# Computed effects of edits to a minibinder against a Blautia relaxase

The target is a relaxase/mobilization nuclease domain-containing protein from Blautia.

Target sequence: MTSLILKITPDEYVNEDAYSKIVKYIYRISKKKSLPILCYGLWPHTHHDIIEQLSHNRTRQKNPPDRLLWHFIISFPDNTPNIYSKYSSFADSIAKLFSYEYQICYACHTDTSNLHFHYVVSSTSYLPNGQPLDEKKNVSICP

Starting binder sequence: MRRLRVLRLKFRKLSDNKAEVTFTFDDGSTLTAEVSFSDGGVEATISDFEENYVPSVLRALLVIPEWVVQ

All structures and binding outcomes described here are computational predictions rather than measurements.

## 1. L58Y

The L58Y mutant is predicted to bind much more weakly than the starting design, which remains the incumbent. Leu58, on the binder's helix, rests against target Ile8, Phe72 and Phe98, whereas tyrosine meets target Leu4 and Ile94 instead. The bulky, hydroxyl-bearing ring probably cannot fit the hydrophobic space that leucine occupies.

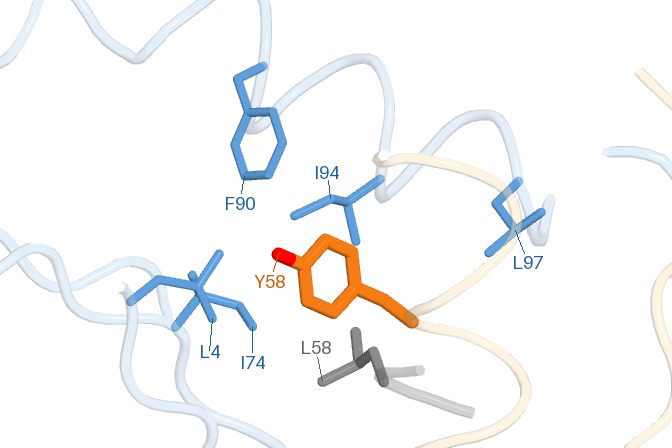
L58Y near target Leu4, Phe90 and Ile94, with the old binder laid onto the new pose; in close-ups, the old side chain is gray, the new one orange and target residues blue. These views use one predicted model apiece and draw its polar contacts as dashes; some don't hold up in repeat predictions, and the text doesn't count them.

## 2. L7Q+E43D

L7Q+E43D is predicted to impair binding and is discarded. In the binder's first strand, Leu7 forms a backbone hydrogen bond with target Ser140, a residue that glutamine only grazes. In the fourth strand, aspartate keeps the contacts of Glu43 with target Ile5 and Lys7. Weaker backbone pairing may outweigh a new hydrogen bond from binder Ser47 to target Ser3, but neither edit is tested alone.

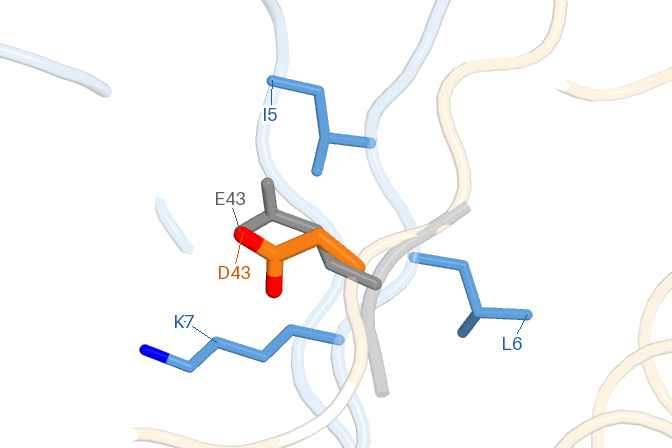
E43D beside target Ile5, Leu6 and Lys7.

## 3. E51K

E51K is computed to be neutral and is not retained. Both side chains reach from the binder's helix to target Phe90 and Ser93, and lysine also touches Leu97. Tolerance of the charge reversal suggests that these contacts depend more on the side chain's carbon stem than on its tip.

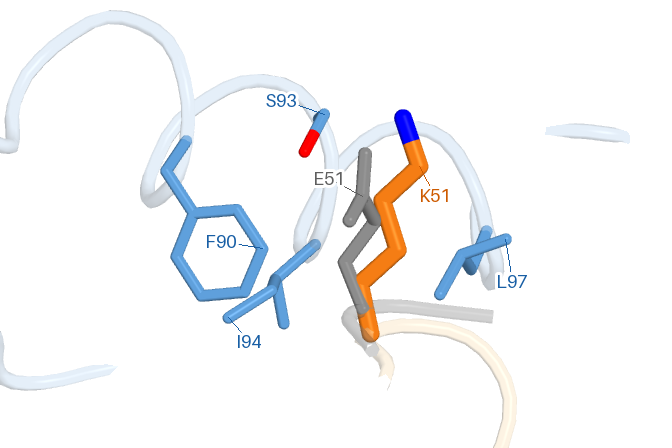
E51K with target Phe90, Ser93, Ile94 and Leu97.

## 4. F11V+L61R

The F11V+L61R mutant is predicted to bind far more weakly, so the incumbent stands. Binder Phe11, in the first strand, pairs its backbone with target Cys142, while Leu61, in the helix, covers target Leu6 and Ile8. The mutant cannot be placed reliably on the target, leaving its contacts unknown. Putting a charge against hydrophobic residues could be costly, although F11V may also contribute.

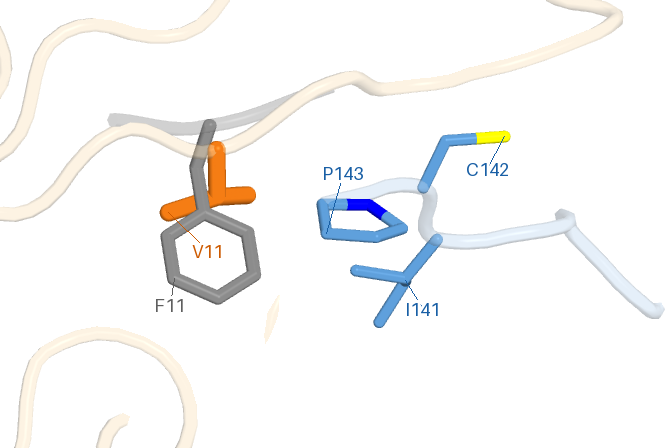
F11V near target Ile141, Cys142 and Pro143.

## 5. E50I

E50I is computed to be unfavorable and is dropped. Neither glutamate nor isoleucine at this binder loop position makes a lasting contact with the target, so the contacts do not explain the result.

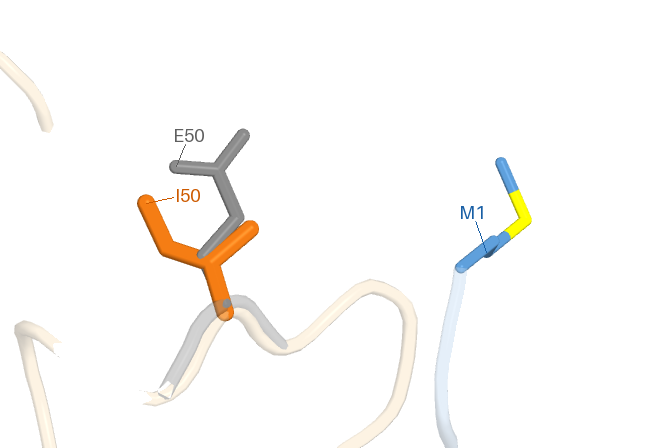
E50I near target Met1.

## 6. K10L

K10L leaves predicted binding about the same and is not kept. In the binder's first strand, leucine settles against target Cys142, which Lys10 only brushes. Binder Ser47, Asp48 and Phe49 also gain contacts around target Thr2 and Ser3, with no evident benefit.

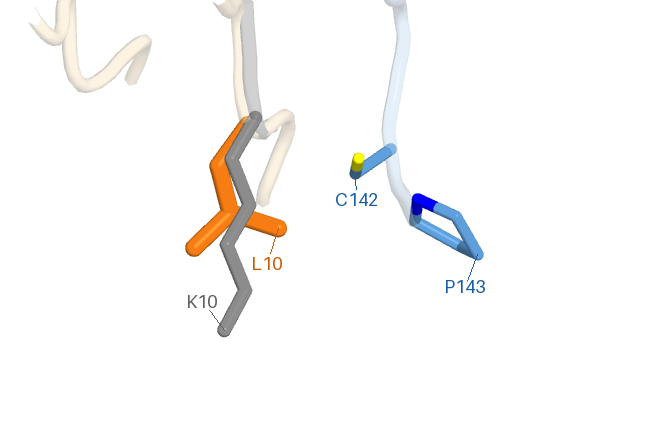
K10L beside target Cys142 and Pro143.

## 7. F49W

The F49W mutant is predicted to bind about as tightly as the incumbent and is set aside. Phe49, in the loop before the binder's helix, contacts target Leu4. Tryptophan extends this to target Ser3, Phe76, Tyr87 and Phe90 and hydrogen-bonds to the backbone of Thr2, while binder Asp48 loses touch with target Met1. The site appears to have room for a larger ring without rewarding it.

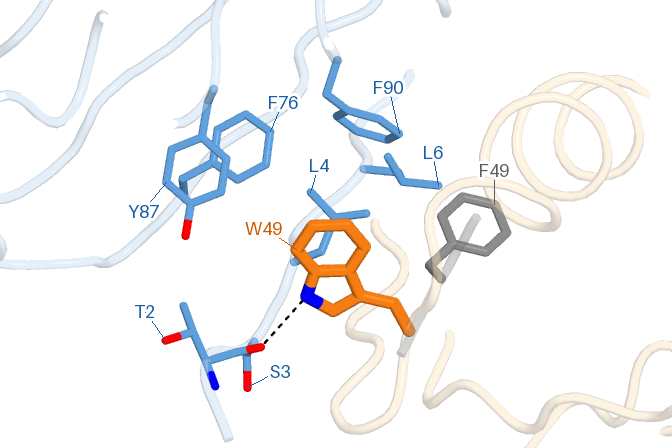
F49W among target Thr2, Leu4, Phe76, Tyr87 and Phe90.

## 8. P55L+L58S

P55L+L58S is predicted to impair binding, and the incumbent is unchanged. In the binder's helix, Pro55 lies against target Leu97 and Phe98, but leucine finds no consistent partner. Ser58 gives up the contacts of Leu58 with target Ile8, Phe72 and Phe98 and only skims Leu6. Lost hydrophobic packing is the likely cause, though it cannot be assigned to either edit alone.

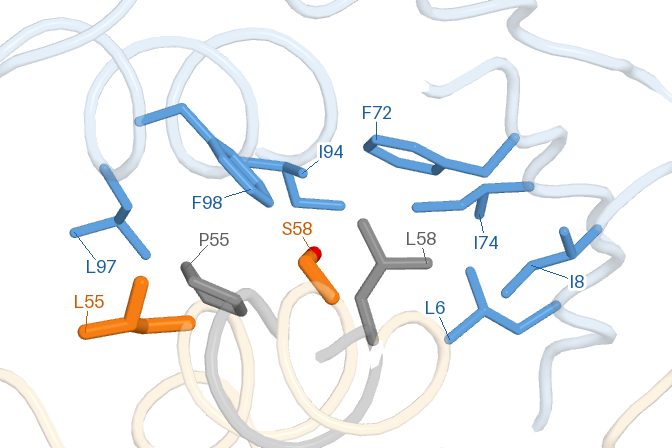
P55L+L58S facing target Leu6, Ile8, Phe72, Leu97 and Phe98.

## 9. P65Q

P65Q is predicted to improve binding, and this mutant becomes the incumbent. Pro65, late in the binder's helix, touches target Ile141. Glutamine instead lies along target Ile8 and hydrogen-bonds to the backbone of Thr9, while binder Val42 also gains side-chain contact with Ile8. The benefit may come from this longer, polar side chain or from removing proline, whose backbone cannot donate a helical hydrogen bond.

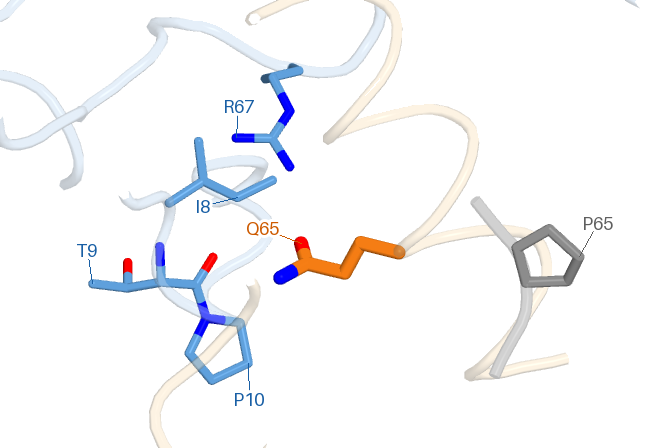
P65Q near target Ile8, Thr9, Pro10 and Arg67, with the old binder laid onto the new pose.

## 10. V68L

V68L is computed to be neutral and is not adopted. Near the end of the binder's helix, neither valine nor leucine engages the target steadily, consistent with a conservative exchange having little effect.

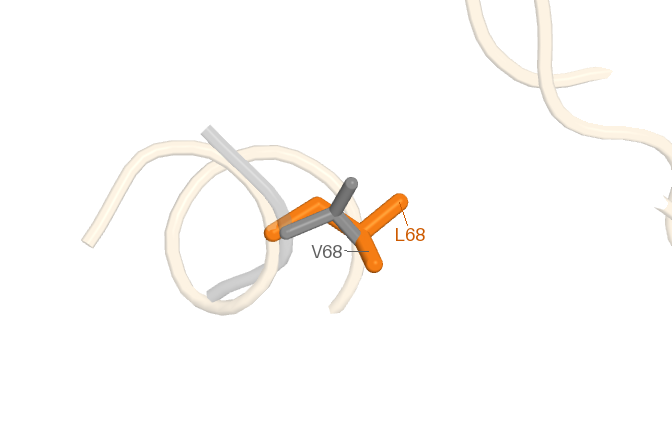
V68L, with no target residue close enough to be drawn.

## 11. A44Y

The A44Y mutant is predicted to bind much more weakly and is discarded. Ala44, in the binder's fourth strand, pairs its backbone with target Leu6. Tyrosine keeps that bond and adds side-chain contact with Leu6. However, binder Val42, Pro55 and Val57 lose their packing against target Ile8, Phe98 and Leu6, respectively. Despite gains elsewhere along the strand and its flanks, the ring seems to crowd out neighboring hydrophobic contacts.

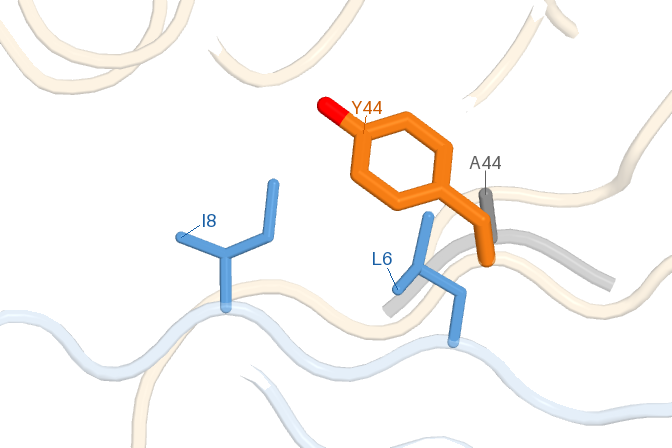
A44Y beside target Leu6 and Ile8.

## 12. P55V

With P55V, the binder is predicted to bind more tightly, and the edit joins P65Q in the incumbent. Valine preserves the contacts of Pro55 with target Leu97 and Phe98 and adds Ile94. Binder Ile46 and Phe49 gain contacts near the target's N-terminus, while some others lapse, including the hydrogen bond from binder Gln65 to target Thr9. A compact, branched side chain appears to suit this hydrophobic patch. Proline removal may help too, although it did not suffice in P55L+L58S.

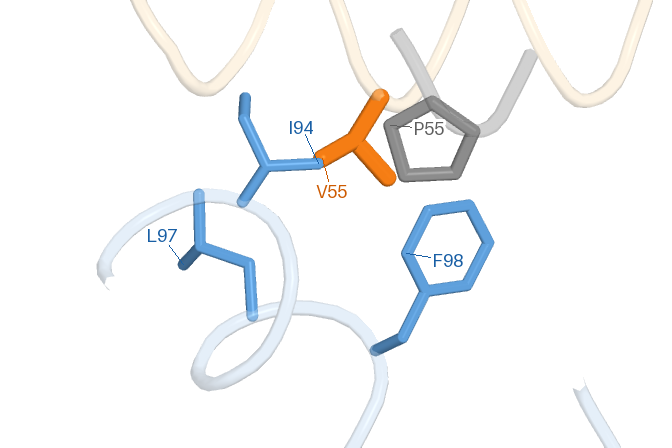
P55V against target Ile94, Leu97 and Phe98.

## 13. V63D

V63D makes little difference to predicted binding and is not carried forward. Valine and aspartate at this binder helix position both touch target Lys136, and no salt bridge appears despite the complementary charge. Binder Arg59 meanwhile loses its packing against target Glu135.

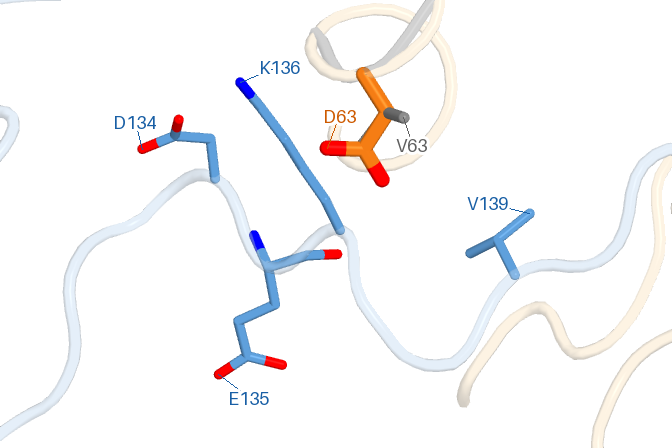
V63D near target Asp134, Glu135, Lys136 and Val139.

## 14. L62M+V69R

L62M+V69R is computed to be favorable, and both helix edits enter the incumbent. Methionine keeps the contacts of binder Leu62 with target Ile8, Trp70 and Leu133 and also reaches Phe72, perhaps through its greater length and flexibility. Binder Val69 scarcely meets target Glu12, whereas arginine forms a salt bridge with it. Arg69 also approaches the like-charged target Arg67, and binder Glu66 loses its salt bridge with target Lys136. Fuller packing, the new ion pair or both could account for the net gain.

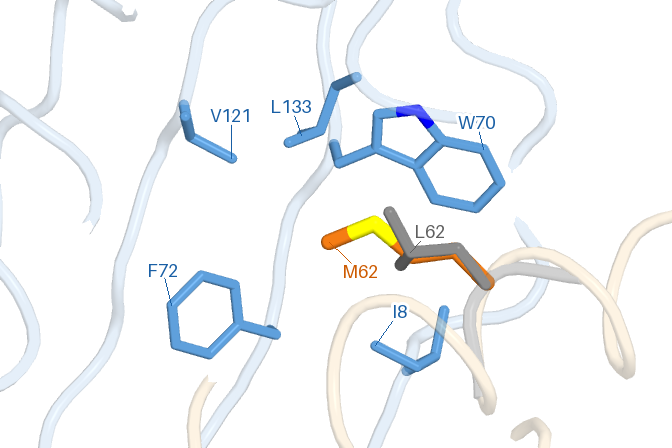
L62M among target Ile8, Trp70, Phe72, Val121 and Leu133.

## 15. F49Y

For F49Y, predicted binding is essentially unchanged, and the incumbent keeps phenylalanine. Binder Phe49 now contacts target Thr2, Ser3, Leu4, Phe76 and Phe90; tyrosine retains Ser3, Leu4 and Phe90. As with tryptophan, the loop position seems indifferent to which aromatic ring it carries.

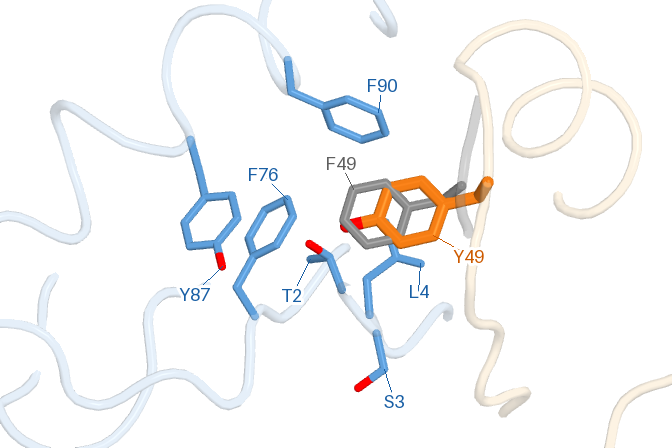
F49Y with target Ser3, Leu4, Phe76 and Phe90.

## 16. K13R

K13R is computed to be neutral and is not retained. The edit preserves the positive charge at a site in the binder's first strand where neither residue holds a contact with the target.

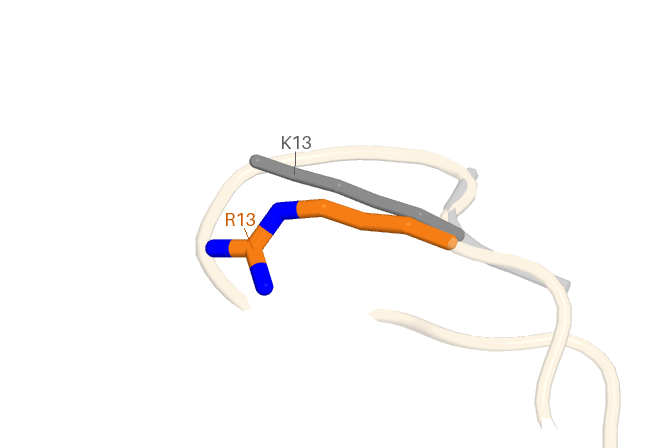
K13R, with no target residue near enough to be shown.

## 17. R8K+L58I

The R8K+L58I mutant is predicted to bind about as well as the incumbent, which stays. In the binder's first strand, lysine touches target Cys142 as Arg8 does. In the helix, isoleucine keeps the current contacts of Leu58 with target Leu6, Phe72 and Phe98 and adds Ile74, while binder Gln65 loses contact with target Trp70. Unlike tyrosine or serine, isoleucine preserves both the size and the hydrophobicity of leucine, which may explain the tolerance.

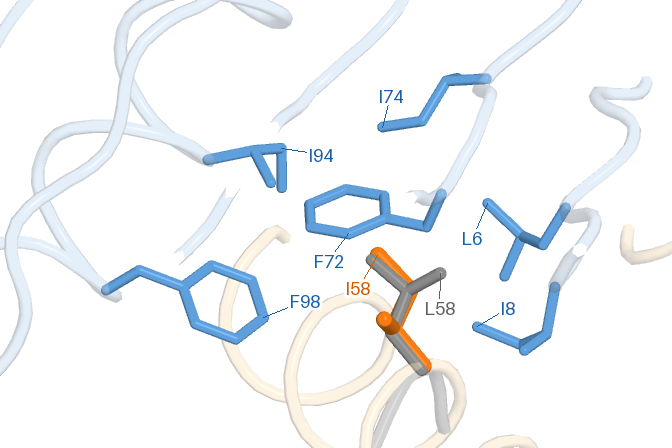
L58I among target Leu6, Phe72, Ile74 and Phe98.

## The best design and what the predictions favor

The best design carries P55V+L62M+P65Q+V69R. It is predicted to bind much more tightly than the starting design, with a confidently modelled interface.

Final binder sequence: MRRLRVLRLKFRKLSDNKAEVTFTFDDGSTLTAEVSFSDGGVEATISDFEENYVVSVLRALMVIQEWVRQ

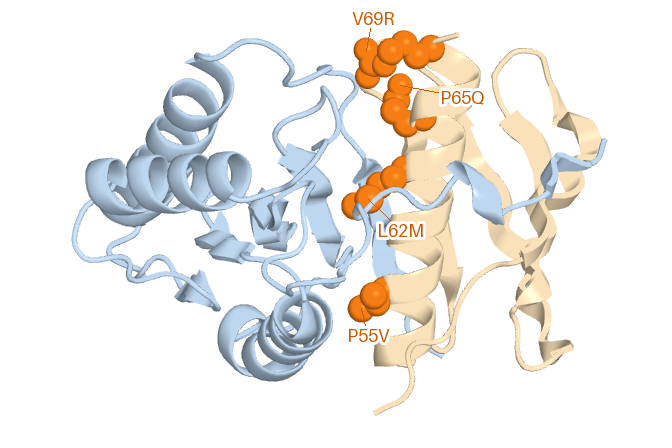
The whole final complex, with the target pale blue, the binder pale orange and side chains that differ from the start as orange spheres.

The predictions favor a binder that pairs with two target segments through backbone hydrogen bonds. Binder Leu7, Leu9 and Phe11 engage target Ser140 and Cys142, while binder Val42, Ala44 and Ile46 engage target Ile8, Leu6 and Leu4. Position 44 appears to need a small side chain.

On the binder's helix, medium-sized nonpolar side chains suit the hydrophobic surface formed by target Leu6, Ile8, Trp70, Phe72, Ile94, Leu97 and Phe98. The best design uses valine at 55, leucine at 58 and 61, and methionine at 62; isoleucine also seems tolerated at 58. Each aromatic residue tried at binder position 49, beside target Leu4 and Phe90, serves about equally well.

Toward the edges, glutamine is favored over proline at binder position 65. Binder Arg69 pairs with target Glu12, though its benefit is not separated from that of Met62. Binder Arg3 forms a salt bridge with target Glu101, and Arg5 and Arg59 with target Glu135, but these positions are untested.

The predictions argue most clearly against tyrosine at binder positions 44 and 58, and also against isoleucine at 50. Paired edits suggest avoiding serine at 58, a charge at 61 and changes that loosen strand pairing. Extra contacts alone, as with K10L and F49W, do not ensure tighter predicted binding.